# Pairing a minibinder with a strand edge of tRNA-intron lyase

An exposed strand edge poses a double chemical problem. Its backbone offers hydrogen bonds that water already satisfies, and the greasy side chains beside it can be covered only by a partner of matching shape. The site here belongs to tRNA-intron lyase from Candidatus Altarchaeales, and the partner is a 66-residue minibinder.

Target sequence: MKKVTGILSGTRILCRDKSTIEKYIFLGDEAKKLGGFSVIEGLYLIEKGTLEVYDKNRIINFATLLEKGKNLTRDENFYIKYVVFRDLMSKGYMPATGFKFGVDFRVYDKKEEIKTAKTYEKNEKNISHSSNRMHSKFLIKVVPEEYISSFPGIAGDIRLAKAVNKNLIYAVVDKDSDILYYGIDIAKI

Starting binder: GIEELKRKLLDFIARVMGGAQLLDEIDIEEIHPPDQSYLKLTTYFKDINADDDDLYKVTVYQYYDN

Predicted structure:
Amino acid sequence: MKKVTGILSGTRILCRDKSTIEKYIFLGDEAKKLGGFSVIEGLYLIEKGTLEVYDKNRIINFATLLEKGKNLTRDENFYIKYVVFRDLMSKGYMPATGFKFGVDFRVYDKKEEIKTAKTYEKNEKNISHSSNRMHSKFLIKVVPEEYISSFPGIAGDIRLAKAVNKNLIYAVVDKDSDILYYGIDIAKI
Amino acid sequence: GIEELKRKLLDFIARVMGGAQLLDEIDIEEIHPPDQSYLKLTTYFKDINADDDDLYKVTVYQYYDN
């Protein structure tokens, strides 16, 4: 299968192949504006065999791009964020940046939307949602299993998610790169 | 299995939500939709330091293929 070429430029991977960008348009809302992908999106596409990336006219592999991503973001959790991204993609979700919400990803739930429409509401609510625009359903914060927090920190995250009508999820990644998703919400008494 | 998932849920609450008072029950559901089965564990907790009656819910999902 023929690979598509990307060029690493700062924190973006520029790609001029419009068919590839359109195929993966949900991966990068900014990809339409800038014609490229994020480093995490690039790592995913390299691993899938779809993309090869050049830096200063030299091809770079997955390990090299990962190291550059760690250095560019100065984020010690960069790799586990990629692991969660890959898992979400494998499950058929559409992860996008959650930066404006103070989290790592915002995610759409395509499977649950379809099942709910068939089971309960005669498609009226879901047809309205589908016909207007897709809205992200989950806010995902990625943390390692040794992550320590306090109740005020968790409460703040819950308040933010509730304010924008989204479900808060912590994706906890263990030392073997296995992921558990913890949903947290306020329960009514 | 289920016991390991229970332990991970309790560790998450203790480590990540320090100061949480765990209510004594974990509700366990094993759900078998046509395309993918999963375990769903749910429990409730409250802030032992708060003066309010706010109740919080935490749910963990573990999906498995086949």

Every structure and binding outcome below is a model's prediction, with nothing measured. Each variant is made from the current lead, the best design so far, and its mutations carry forward only if it ranks higher.

## The loop and the helix face

Problem: Binder G18 shares a backbone hydrogen bond with target F151, while L55 pairs with target A187 and touches I189. What does G18→P/L55→I do?

Solution: Predicted affinity rises, and this becomes the current lead. I55 keeps the backbone pairing. P18 gives up its bond, but neighboring V16 gains one to target S150, and M17 meets target F151. Proline may steady the loop, and isoleucine suits strands, though neither effect is isolated.

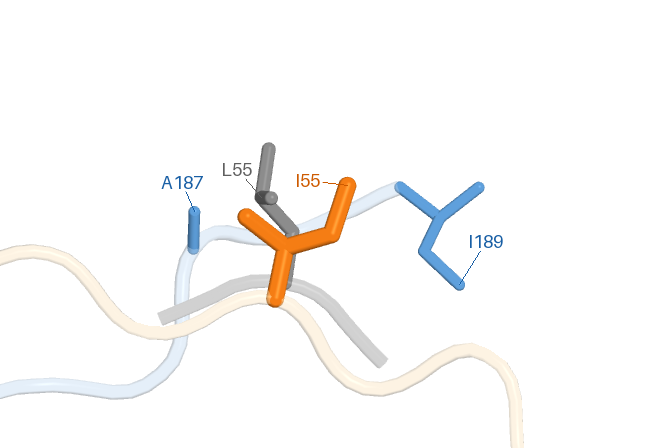
L55→I beside target A187 and I189, with the old side chain gray, the new one orange and target residues blue. Here and below, any dashes link polar atoms that lie close in one sampled model; the text goes by what most predictions agree on, which may be fewer bonds.

Problem: Binder F12 rests against target Y170, V172, Y182 and I184, and D47 against target F151. How does F12→Y/D47→W fare?

Solution: It ranks lower. W47 adds target I154, but Y12 loses target Y170 and I184, perhaps because its hydroxyl fits this hydrophobic patch poorly.

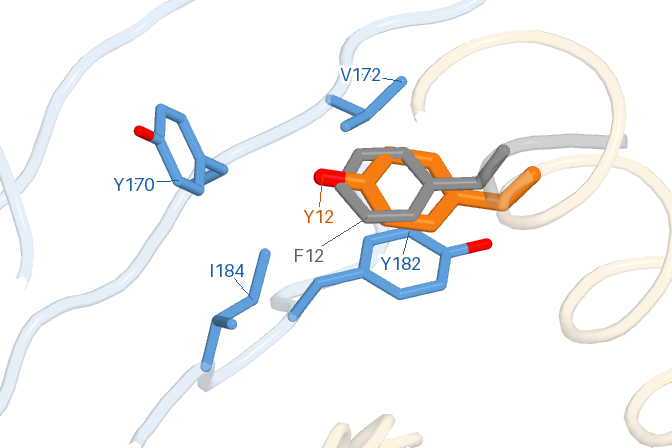
F12→Y among target Y170, V172, Y182 and I184.

Problem: Binder V16 lies against target Y147 and I154, and D47 against target F151. What follows from V16→Q/D47→F?

Solution: The variant is less likely to bind, by the model. Q16 hydrogen-bonds to the target backbone at Y147 and S149, F47 stays on target F151, and the binder shifts. The new bonds may not repay the cost of burying an amide.

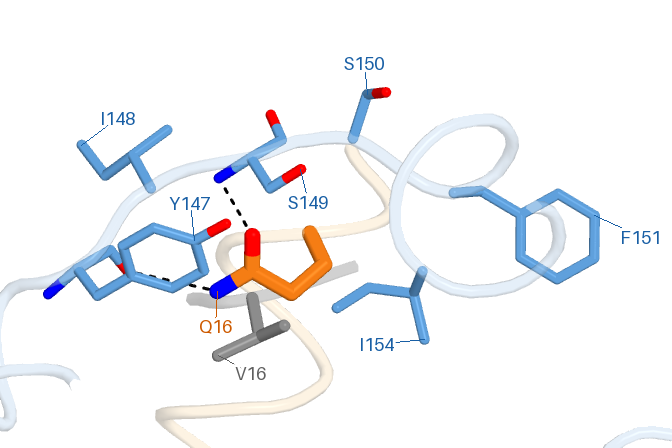
V16→Q with target Y147 through F151 and I154.

## The sheet and the rim

Problem: Binder D24, P33 and Y63 have no lasting contact with the target. What does D24→G/P33→L/Y63→F do?

Solution: It ranks higher and becomes the current lead. F63 settles against target K91, and binder K8 regains a hydrogen bond to target Y182 seen in the starting design. Phenylalanine may suit lysine's hydrocarbon stem, or removing proline may help the binder's second strand.

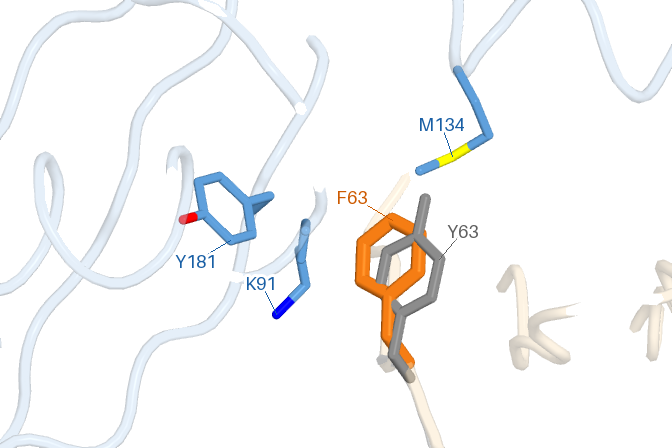
Y63→F near target K91, M134 and Y181, with the old binder overlaid on the new pose.

Problem: Binder Y44 touches target A187, and D47 touches target F151. Where does Y44→F/D47→R rank?

Solution: About level, so the current lead stays. Both positions keep their partners, suggesting that neither the hydroxyl nor the negative charge is essential.

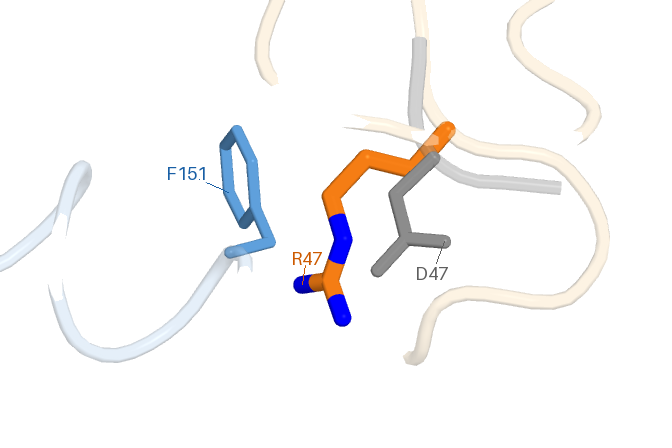
D47→R beside target F151.

Problem: Binder R15 lies along target E146 through I148 and bonds to the backbone of E145, while I55 pairs with target A187. What about R15→H/I55→E?

Solution: Predicted affinity falls. H15 only grazes the target loop, plausibly lacking arginine's reach. E55 keeps its pairing, but farther along the strand, binder Y61, Q62 and F63 lose contacts.

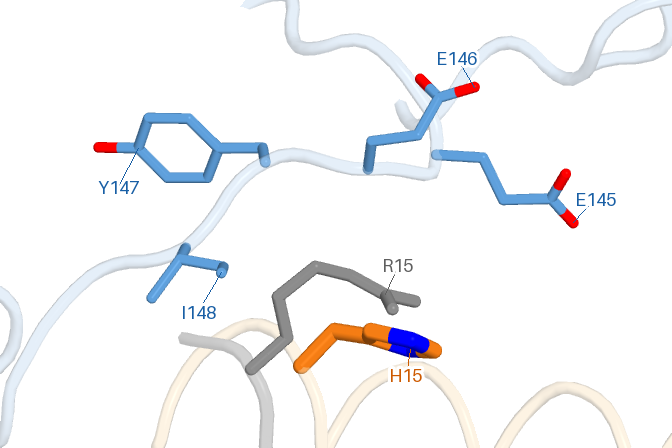
R15→H against target E145, E146, Y147 and I148.

Problem: Binder P18 brushes target S149 through F151, and L33 has no stable partner. How does P18→G/L33→D compare?

Solution: The pair is predicted to weaken binding. G18 skims target F151, D33 stays unengaged, and binder K8 loses its bond to target Y182. Glycine may loosen the loop.

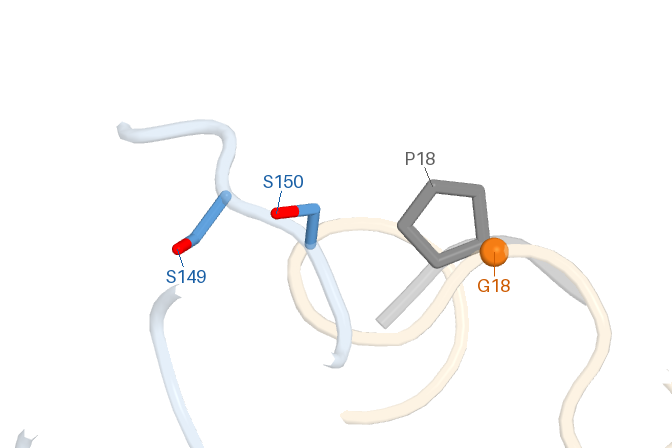
P18→G near target S149 and S150.

## The central patch and the strand edge

Problem: Binder F12 covers the hydrophobic patch, I55 pairs with target A187, and F63 meets target K91. What comes of F12→L/I55→Y/F63→P?

Solution: Predicted affinity falls sharply. Y55 gains target I189, but L12 reaches only target Y182, P63 disengages, and binder Y61 loses its backbone bond to target Y181. An underfilled patch and a strand disturbed by proline could both contribute.

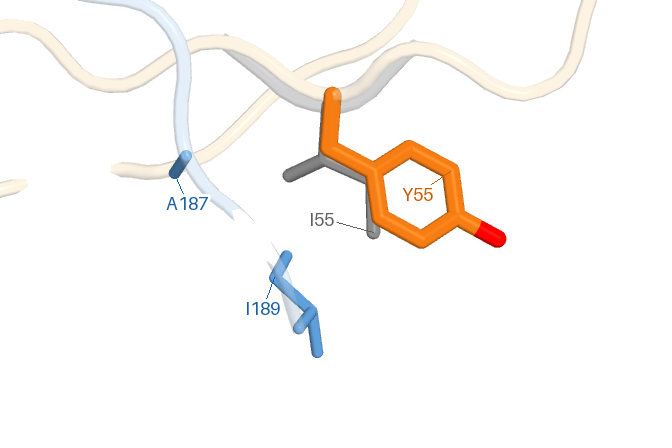
I55→Y beside target A187 and I189.

Problem: Binder K8 touches target L180 and bonds to Y182, a helical turn from F12 on its patch. What does K8→L/F12→I do?

Solution: It ranks far lower. L8 keeps target L180 but drops the bond, I12 retains only target Y182, and the binder moves. Hydrophobicity alone apparently cannot replace a broad ring, although the lysine's loss may also matter.

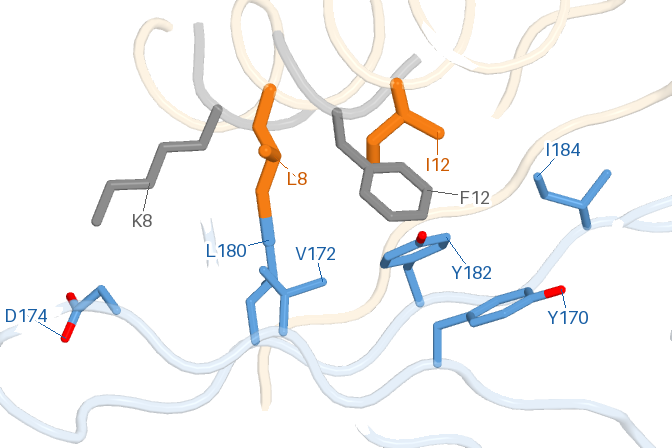
K8→L/F12→I with target Y170, V172, L180, Y182 and I184.

Problem: Binder D47 contacts target F151, and Y61 pairs with the backbone of target Y181. How does D47→T/Y61→E fare?

Solution: By the model, binding becomes less likely. T47 still meets target F151, but E61 loses the pairing, possibly because glutamate favors a strand less than tyrosine does.

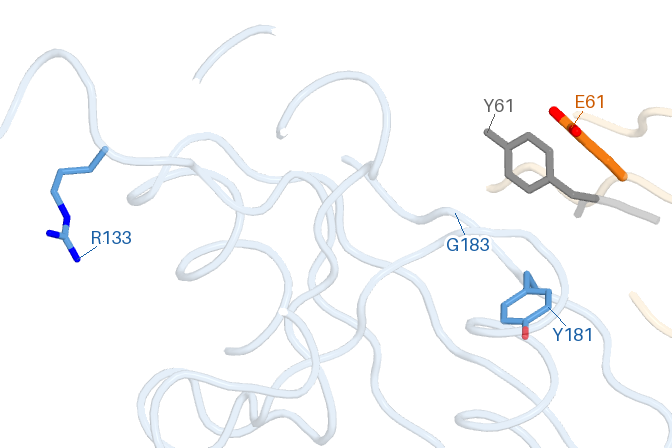
Y61→E near target R133, Y181 and G183.

## The flanks of the sheet

Problem: Binder L33 makes no persistent contact, and F45 leans on target F151. What happens with L33→D/F45→V?

Solution: The mutations are predicted to strengthen binding, and both carry forward. V45 keeps target F151, D33 remains free, and binder V16 and Y61 add contacts with target S149 and Y181, respectively. Since L33→D also appears in a lower-ranked variant, valine's preference for strands is a tempting but unproven explanation.

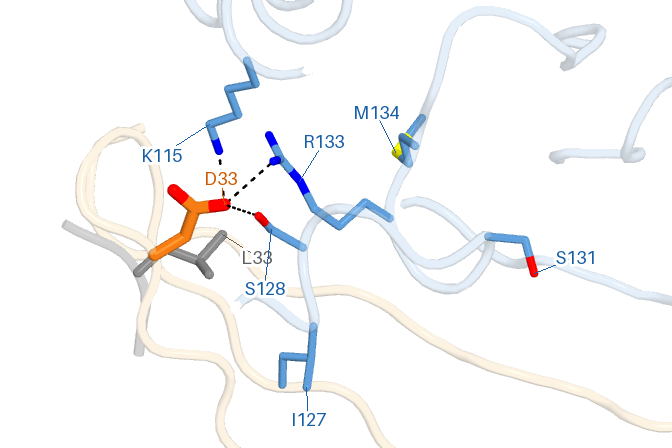
L33→D with target K115, R133 and M134.

Problem: Binder I31 has no regular partner, K46 grazes target F151, and F63 touches target K91 and Y181. Where does I31→E/K46→R/F63→Y land?

Solution: Predicted affinity hardly moves, and the current lead stands. Y63 keeps target K91 but not Y181, while E31 and R46 add nothing. These peripheral positions seem tolerant.

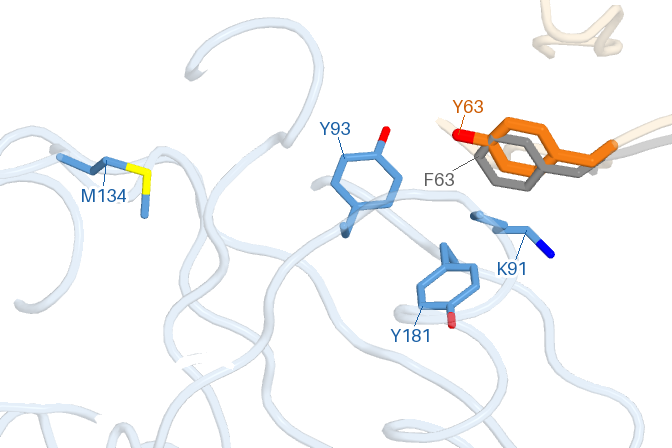
F63→Y among target K91, Y93, M134 and Y181.

Problem: Binder Q21 and D33 lack lasting contacts, while D47 meets target F151. What about Q21→E/D33→L/D47→N?

Solution: It ranks about the same and is not kept. N47 holds the same partner, and binder M17 gains target I184. Leucine returns without evident cost, suggesting that position 33 matters little.

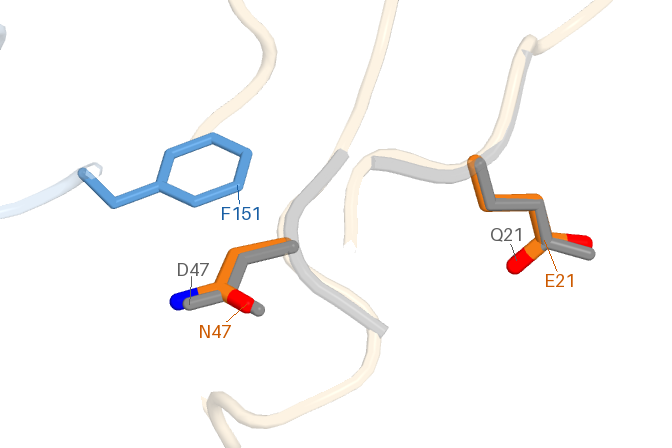
Q21→E/D47→N, shown with target F151.

## The helix and its adjoining loop

Problem: Binder F12 spans the hydrophobic patch, and D35 touches target K111. What does F12→D/D35→E do?

Solution: Predicted affinity falls. D12 hydrogen-bonds to target Y182 but abandons the rest of the patch, and E35 leaves target K111. A carboxylate is probably ill suited to this greasy surface. The contacts don't clearly explain why the leucine and isoleucine variants fall further.

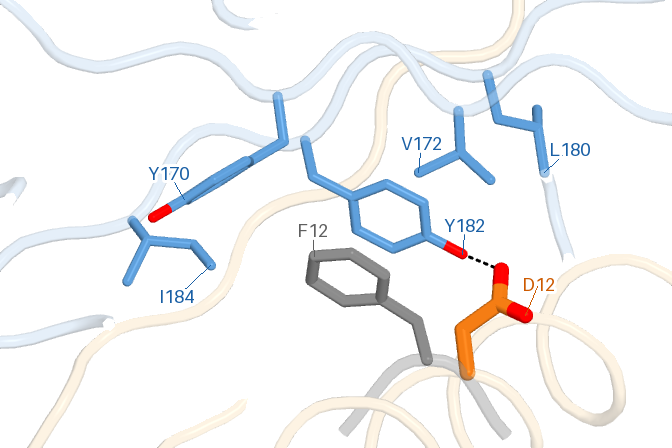
F12→D among target Y170, V172, L180, Y182 and I184.

Problem: With binder F12 on that same patch and K46 just brushing target F151, how does F12→W/K46→M compare?

Solution: The ranking is essentially unchanged, so the current lead remains. W12 covers the patch and reaches target V143 and Y147, while M46 stays marginal. Binder K8 loses its bond to target Y182 and R15 leaves target E146, perhaps offsetting the added coverage.

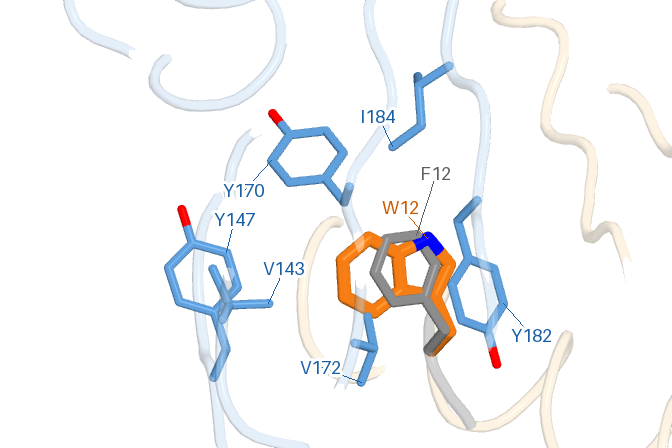
F12→W with target V143, Y147, Y170, V172, Y182 and I184.

Problem: Binder P18 skims target S149 through F151, and K46 skims target F151. What follows from P18→N/K46→M?

Solution: This variant ranks lower. N18 forms a backbone bond with target F151, but binder R15 and V16 lose contact with target E146 and S149, respectively. K46→M is tolerated in the previous variant, so suspicion falls on asparagine, which, like glycine, permits extra backbone conformations.

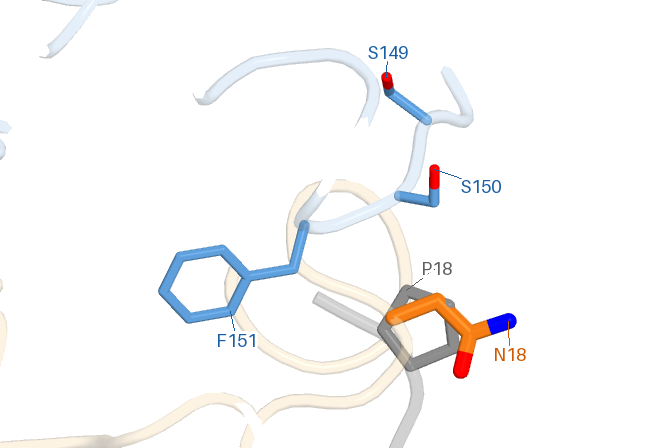
P18→N beside target S149, S150 and F151.

Problem: Binder V16 sits against target Y147, S149 and I154, P18 lightly touches the target loop, and N66 has no firm contact. What does V16→T/P18→Y/N66→A do?

Solution: Predicted affinity holds about steady, and the current lead stays. T16 preserves valine's contacts, probably through its similar branched shape. Y18 grazes target F151 and A66 remains free, so proline is evidently not the only workable choice at 18.

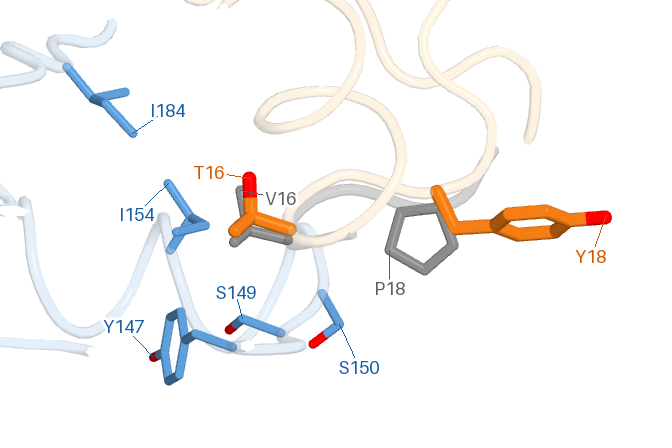
V16→T/P18→Y with target Y147, S149, S150, I154 and I184.

## The whole interface

The best design is the lead established by L33→D/F45→V. Relative to the start, it carries G18→P/D24→G/P33→D/F45→V/L55→I/Y63→F and ranks far higher, with a confidently predicted interface.

Final binder: GIEELKRKLLDFIARVMPGAQLLGEIDIEEIHDPDQSYLKLTTYVKDINADDDDIYKVTVYQFYDN

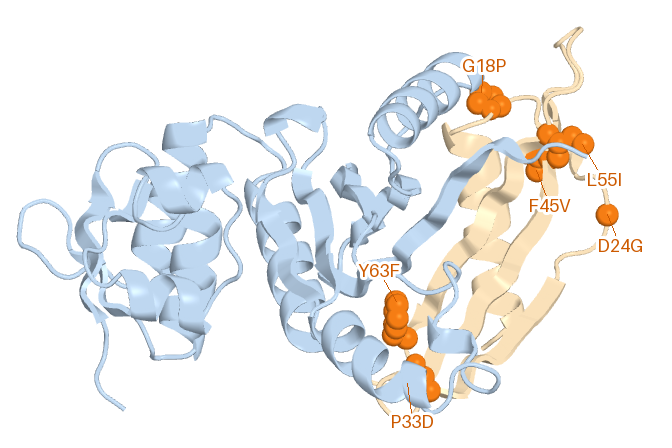
The final complex, with the target pale blue, the binder pale orange and side chains that differ from the start as orange spheres.

The predictions favor a binder that extends the target's sheet. Binder I55, K57, T59 and Y61 pair through their backbones with target A187, D185, G183 and Y181, while binder Y56, V58 and V60 cover nearby hydrophobic side chains. Strand-forming residues suit this stretch; variants bringing glutamate to 55 or 61, or proline to 63, rank lower.

On the binder's helix, the predictions favor phenylalanine or tryptophan at 12, covering target Y170, V172, Y182 and I184. Variants with tyrosine, aspartate, leucine or isoleucine there all lose ground. Along the target loop, the favored binder residues are long arginine over histidine at 15, compact valine or threonine over glutamine at 16, and proline or tyrosine over glycine or asparagine at 18. Binder position 47 accepts several polar side chains, and variants with large rings there rank lower. Because every variant combines mutations, each of these preferences remains an inference.